Target, the ubiquitin-like domain of Caenorhabditis elegans protein ZK688.5: IRVTLKTLDDREATVTIGLQDTIQSLIDLGRREMNIQSGFQRVIAGGRVLNSTQTVQAAGISDGQTVHLVDRGPSG

Starting antibody Fv: VH: QVQLVQSGAEMKKPGASVKVSCKASGYTFTDSTMHWVRQAPGQGLEWMGWIFIEYNITNYAQKFQDWVTMTRDTSINTAYMELRLRSDDTAVYYCARGLSEENAGNFADWGQGTLVTVSS VL: DIQMTQSPSFLSASVGDRVTITCRASQGVNDQLAWYQQKPGKAPKLLIYAASSLQRGVPSRFGGSGSGTEFTLTISSLQPEDFATYYCQQNFSTPYTFGPGTKVEIK

Structure prediction before any mutation:
């Protein structure tokens, strides 16, 4: 499926991810595509923080959905 | 104990906007999401969207995209829903707090509701 | 969008009866299904989350079951305060959607 990742500073990248891939894989793709080098990142969708070990399918992410990738930074 | 207290009833004409407030207490406001759900008279419940309070990230149901704006003011622990009204928008509007970051879609805490009546 | 249906839309029952309400999703929602009770003029009250987990403070006569596309809410012995409208809601995927409701009235 195609997912659009968006950061708080309005960077965007559309990536293709498999339904059996993990949310951590989605994070890793977004970091690579947007050249993000810092700390832990979280995926926020549907008003919740997604568990990084879930599959994309289990997290309820739909094709064409925009989700937010938030950088926690080194301090937190 | 968690409380969500909403602003009072409004009477409006089509084309006007309404801004409903939802003041939160009894928990750390920035640790939660706020959802807005409406109910037309005699009808069921309709989810409108959510706001992630800490990051000011919003997501709206497609039906309400371009018509609704959800905001918040963390200095007074208050969330807002502003809607550009059409004649079929008469409903009770609720704010609802999700249980946790991972269980945000389960709404254990609800405001009392705000009736918005749209009449020509 | 995931469409939710409920049956029956209306039922009439006596105090002490066992009541069963069903909810169907148009796609699988795993166990991410909640049940709410709503009385006239009041906000909905969460009864069941994660298909079968009883919310704190909800009487044990309420129970939920199911997964995937088929779910049930059961009231094992109906009490006078249970006359209300009951809604299911999926929270698997946005937009979150509610069933149309089941109104339970006293016979």

The site spans a hydrophobic patch (Leu8, Ile44, Val70), neighboring Arg42 and His68, the Gly46–Val49 loop, and Ala58–Ser62. Antibody residues are marked VH or VL and numbered sequentially along each chain; unmarked residues are the target's. All structures and binding outcomes here are computed, not measured. Each mutant is compared with the template, the best design so far.

## Mutant 1

VH Phe52 touches Ile44 and Val49, VH Glu101 forms a salt bridge with Arg42, VL Phe92 meets Ala58 and Gly60, and VL Ser93 hydrogen-bonds to Gly60 and Ser62. What do VH F52K and E101Q with VL F92T and S93D do?

Prediction: The mutant is expected to be a weaker binder, with no reliable pose. Lysine may suit the hydrophobic contacts poorly, but no substitution is isolated.

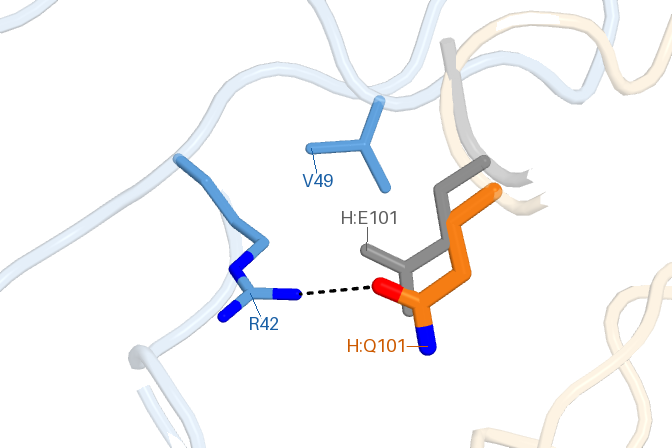
VH E101Q near Arg42 and Val49, with the old side chain gray, the new orange and target residues blue. These views use one predicted model apiece and draw its polar contacts as dashes; a bond that most other predictions lack is treated as absent in the text.

## Mutant 2

VH Thr33 rests against Gly47. What follows from VH T33V?

Prediction: Expected binding is about unchanged. The similarly sized valine only grazes Gly47, and VL Ser93 loses its bond to Ser62. The threonine hydroxyl seems dispensable.

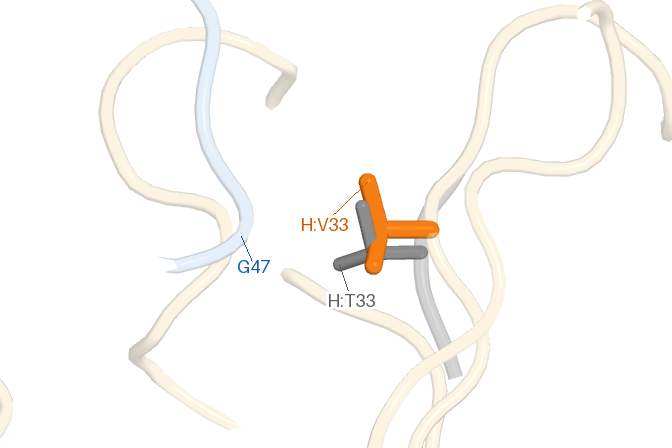
VH T33V beside Gly47.

## Mutant 3

VH Thr33 contacts Gly47, VH Glu101 Arg42 and Val49, VH Ala104 Arg48, and VL Phe92 Ala58 and Gly60. How do VH T33N, E101R and A104L fare with VL F92Y?

Prediction: Together they are expected to hurt. Placement becomes uncertain, perhaps because larger side chains crowd the target loop.

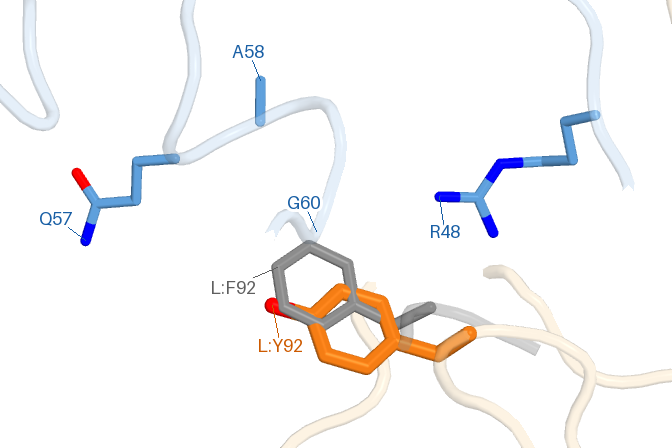
VL F92Y with Arg48, Gln57, Ala58 and Gly60.

## Mutant 4

VH Tyr55 covers Leu8, Ile44 and Val70 and hydrogen-bonds to Arg42, while VH Thr58 brushes His68. What about VH Y55R and T58H?

Prediction: A weaker binder is expected, and no dependable pose emerges. Arginine probably fits badly on a hydrophobic patch bordered by Arg42, though the histidine may contribute.

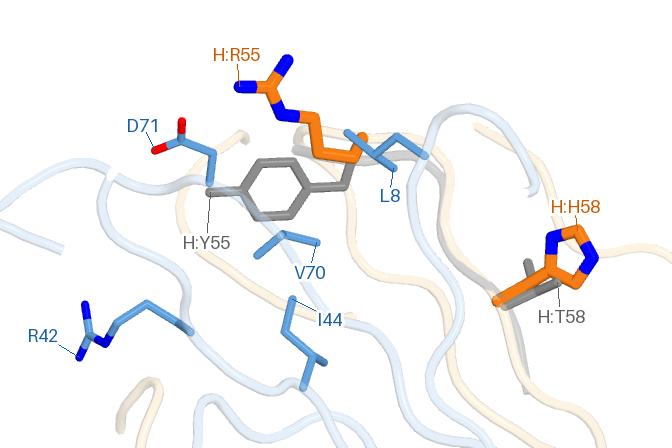
VH Y55R and T58H with Leu8, Arg42, Ile44 and Val70.

## Mutant 5

VL Ser93 bonds to Ser62 and the Gly60 backbone; VL Thr94 lightly touches Gly46 and Gln65. What do VL S93N and T94A change?

Prediction: They are expected to make little difference. VL Asn93 keeps only the Gly60 bond, VL Ala94 makes no lasting contact, and VL Tyr96 loses its bond to Arg48. The lost bonds apparently matter little.

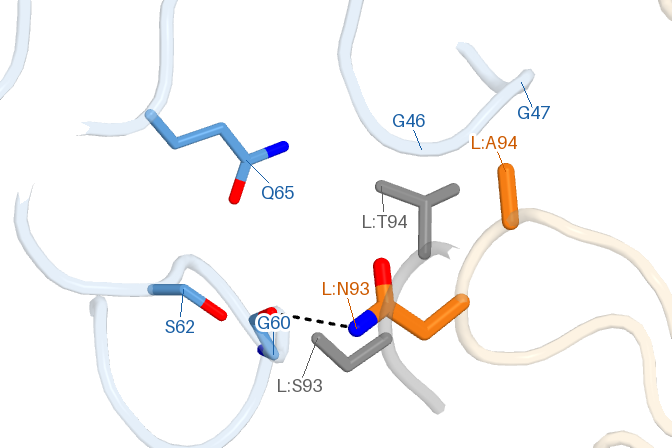
VL S93N and T94A near Gly46, Gly60, Ser62 and Gln65.

## Mutant 6

VH Ala104 lies against Arg48. What happens when VH A104G removes its methyl group?

Prediction: Binding is expected to stay much the same. Glycine just skims Gly47 and Arg48, suggesting that the methyl adds little.

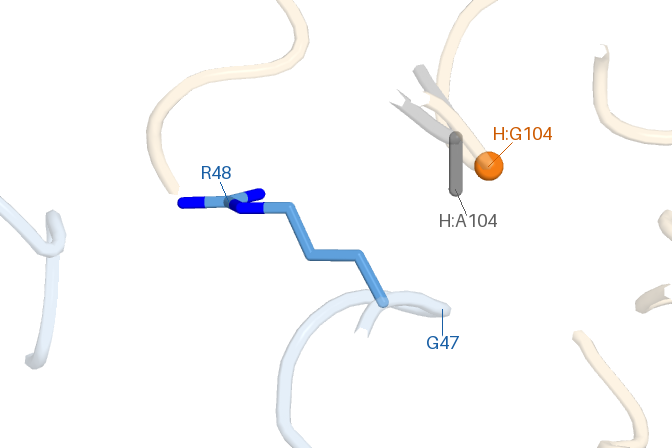
VH A104G beside Gly47 and Arg48.

## Mutant 7

VH Ile57 sits against Leu8 and His68, and VL Ser93 bonds to Gly60 and Ser62. What comes of VH I57Y with VL S93R?

Prediction: The pair is expected to hurt, leaving the pose unresolved. Tyrosine may be too bulky beside His68, but the arginine could also be responsible.

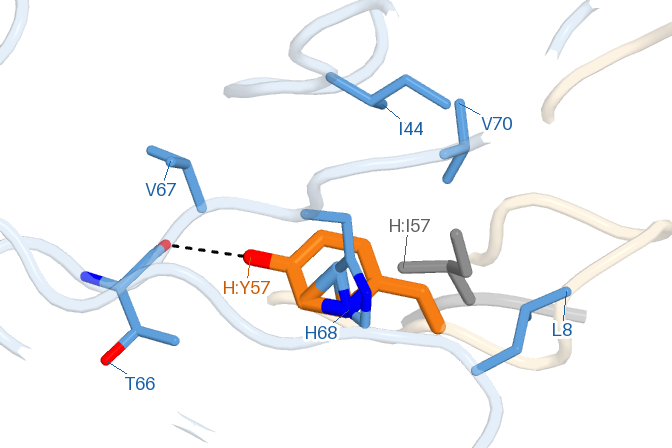
VH I57Y with Leu8, Ile44, His68 and Val70.

## Mutant 8

VH Tyr55 spans the hydrophobic patch and bonds to Arg42. What does VH Y55N do alone?

Prediction: This mutant is expected to be a weaker binder and cannot be placed reliably. Asparagine can hydrogen-bond but is too small to cover the patch, so the ring likely matters.

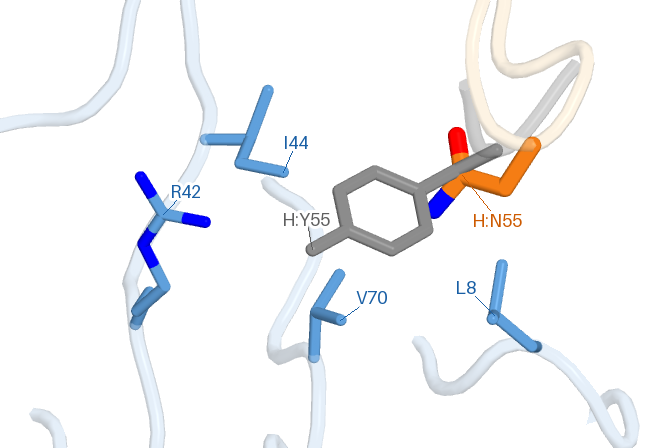
VH Y55N overlaid on the template's pose, with Leu8, Arg42, Ile44 and Val70.

## Mutant 9

VH Glu101 pairs with Arg42 and shares a backbone hydrogen bond with Val49. VL Tyr96 bonds to Arg48 and the Gly46 backbone. How do VH E101H and VL Y96S fare?

Prediction: A much stronger binder is expected, and it becomes the template. Neither new residue holds a steady contact, while VH Ser100 takes over the backbone bond with Val49. The VH loop may settle differently, but the contacts do not explain so large a gain. The salt bridge appears unnecessary.

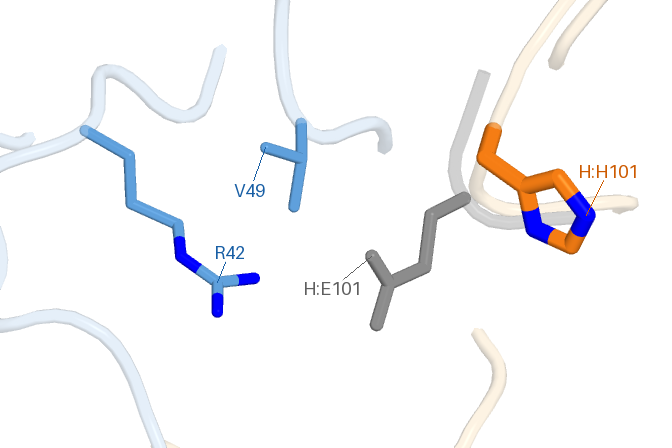
VH E101H near Arg42 and Val49.

## Mutant 10

VH Ala104 now only grazes Arg48, and VH Asn106 has no stable contact. VL Ser93 bonds to Gly60 and Ser62, and VL Thr94 brushes Gly46 and Gln65. What about VH A104G and N106D with VL S93Y and T94N?

Prediction: The set is expected to help, and all four carry forward. VL Tyr93 lies against Gly60, VH Glu102 gains a hydrogen bond to Asn51, and the other substituted positions change little. Glycine's exposed backbone may suit a flat ring, although credit cannot be assigned.

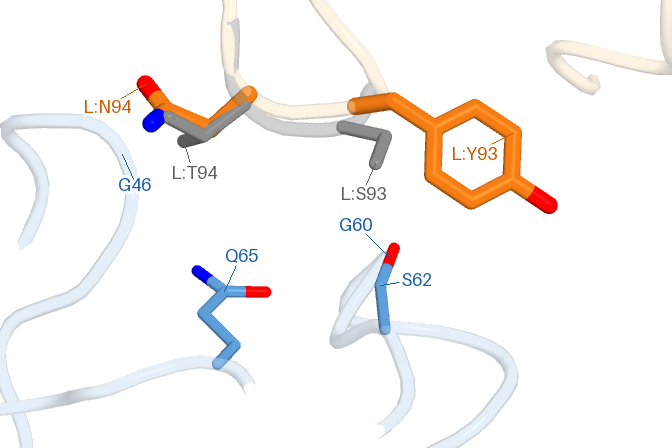
VL S93Y and T94N with Gly46, Gly60, Ser62 and Gln65.

## Mutant 11

VH Phe52 contacts Ile44 and Gly47 through Val49. VH Glu102 bonds to Asn51 and, through its backbone, Val49. What follows from VH F52M and E102S?

Prediction: They are expected to hurt greatly, and no credible pose remains. Flexible methionine may replace the ring poorly, and serine may not reach Asn51.

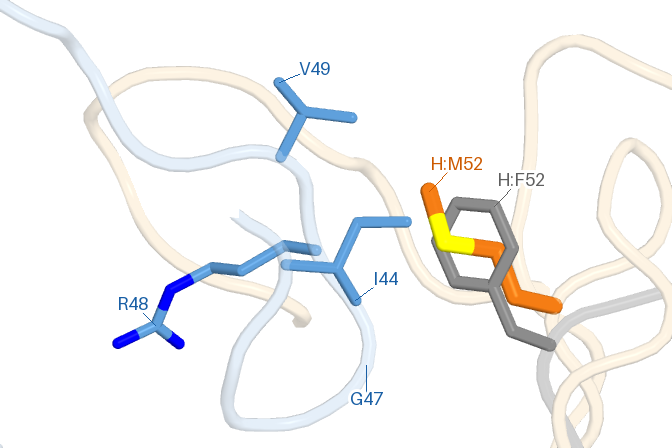
VH F52M with Ile44, Gly47, Arg48 and Val49.

## Mutant 12

VH Thr33 now hydrogen-bonds to the Gly47 backbone, while VL Gln32 has no consistent contact. What do VH T33V and VL Q32R do?

Prediction: The mutant is expected to be a stronger binder and becomes the template. VH Val33 rests on Gly47. VH Glu54 trades an Arg42 salt bridge for contact with Pro74 and hydrogen bonds to Ser75, and VH Phe52 leaves Arg48. VL Arg32 sits near the like-charged Arg48, normally unfavorable, so the gain may be indirect. The valine alone was neutral, but on an earlier template.

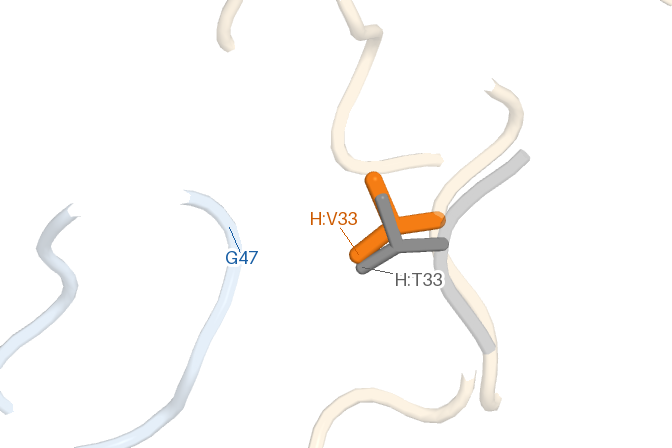
VH T33V against Gly47.

## Mutant 13

VL Asn91 hydrogen-bonds to Arg48 through its own backbone. What is the effect of VL N91H?

Prediction: This substitution is expected to help and is kept. The bond persists, and the VH Glu102 backbone gains another to Arg48. Histidine may help arrange both chains around that arginine.

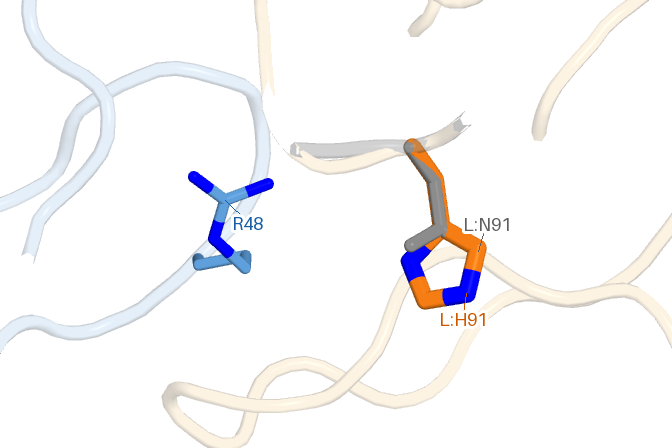
VL N91H beside Arg48.

## Mutant 14

VH Ile57 touches Leu8 and His68. How does its isomer fare in VH I57L?

Prediction: No real change is expected, so the template stays. Leucine keeps both contacts, suggesting that size and hydrophobicity matter more than branching.

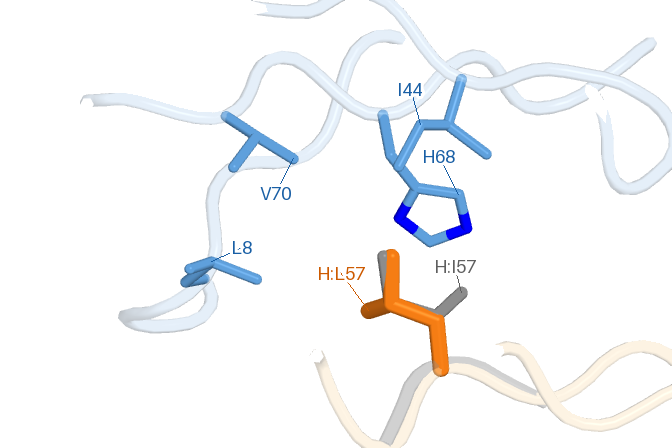
VH I57L with Leu8, Ile44, His68 and Val70.

## Mutant 15

VH Phe52 contacts Ile44, Gly47 and Val49, and VH Gly104 grazes Arg48. The backbones of VH Glu102 and VL Phe92 bond to Arg48, and the latter's ring meets Ala58 and Gly60. What about VH F52L, E102D and G104N with VL F92P?

Prediction: A much weaker binder is expected. The pose shifts: VH Leu52 retains only Ile44, VH Asp102 skims Val49, and VL Pro92 lies against Arg48. Those backbone bonds vanish, as does the one from VL His91. New bonds from VL Arg32 to Ala58 and VL His91 to Gly46 apparently cannot compensate.

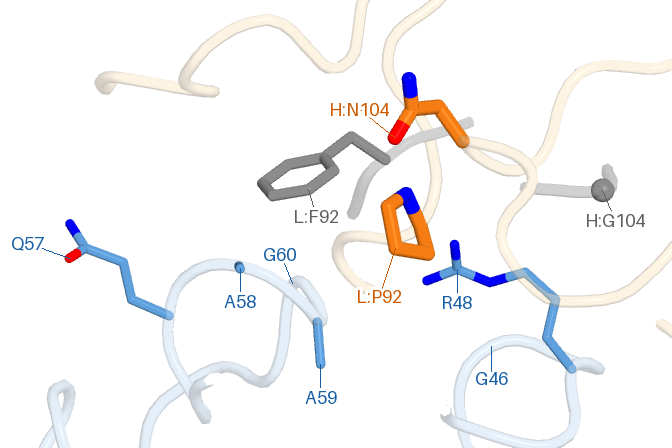
VL F92P and VH G104N with Gly46, Arg48, Ala58 and Gly60.

## Mutant 16

VH Phe52 rests on Ile44, Gly47 and Val49, and VL Tyr93 on Gly60. What comes of VH F52I and VL Y93T?

Prediction: These substitutions are expected to hurt badly, with no trustworthy pose. Both replace flat rings with smaller branched groups that probably cover less surface.

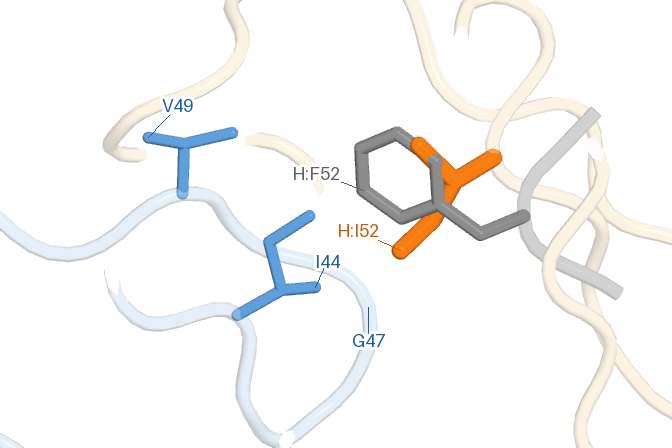
VH F52I with Ile44, Gly47 and Val49.

## Mutant 17

VH Val33 contacts Gly47, and the VH Glu102 backbone bonds to Arg48. How do VH V33H and E102N fare?

Prediction: The mutant is expected to be a far weaker binder, its placement uncertain. Histidine may crowd Gly47, or losing glutamate may unsettle the VH loop.

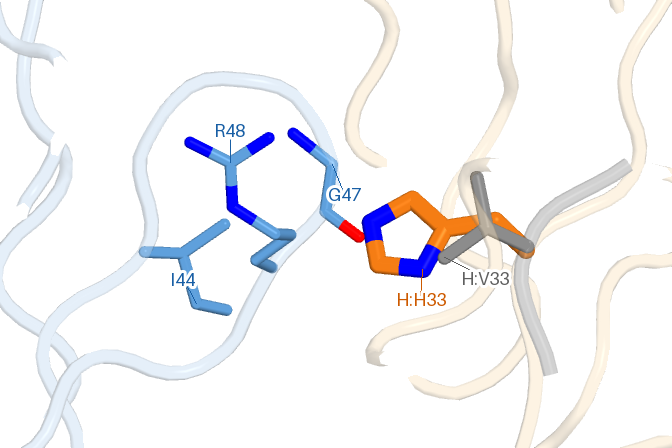
VH V33H overlaid on the template's pose, with Ile44, Gly47 and Arg48.

## What the predictions favor

Mutant 13 is the best overall, expected to be a much stronger binder than the start. It carries VH T33V, E101H, A104G and N106D, and VL Q32R, N91H, S93Y, T94N and Y96S.

Its sequence: VH: QVQLVQSGAEMKKPGASVKVSCKASGYTFTDSVMHWVRQAPGQGLEWMGWIFIEYNITNYAQKFQDWVTMTRDTSINTAYMELRLRSDDTAVYYCARGLSHENGGDFADWGQGTLVTVSS VL: DIQMTQSPSFLSASVGDRVTITCRASQGVNDRLAWYQQKPGKAPKLLIYAASSLQRGVPSRFGGSGSGTEFTLTISSLQPEDFATYYCQQHFYNPSTFGPGTKVEIK

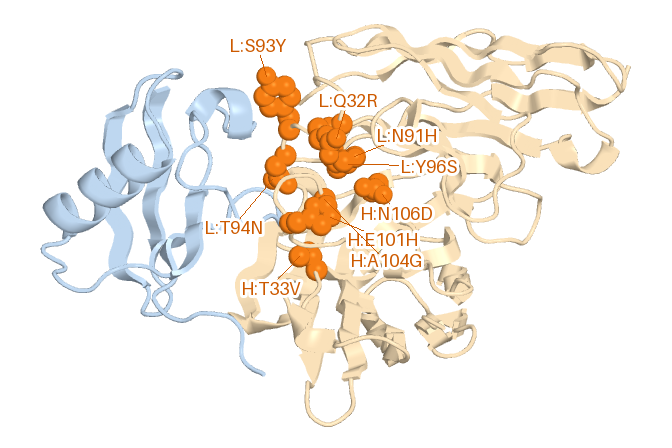
The final complex, with the target pale blue, the binder pale orange and changed side chains as orange spheres.

The predictions favor aromatic cover over the hydrophobic surface: VH Tyr55 on Leu8, Ile44 and Val70, with hydrogen bonds to Arg42 and the Arg72 and Gly73 backbone, and VH Phe52 on Ile44, Gly47 and Val49. Isoleucine or leucine suits VH 57, and compact valine or threonine suits VH 33, next to VH Trp50 on Gly46 and Gly47.

Around this core, the favored design uses backbone hydrogen bonds, from VH Ser100 to Val49 and from VH Glu102, VL His91 and VL Phe92 to Arg48. VL Phe92 and VL Tyr93 cover Gly60, and VH Glu54 reaches Ser75. Salt bridges to Arg42 appear optional.

The predictions argue against removing the ring at VH 55. They also disfavor replacing VH Phe52 or VL Phe92, shortening VH Glu102 and adding bulk at VH 33 or VH 57, although those changes were only tried in combination.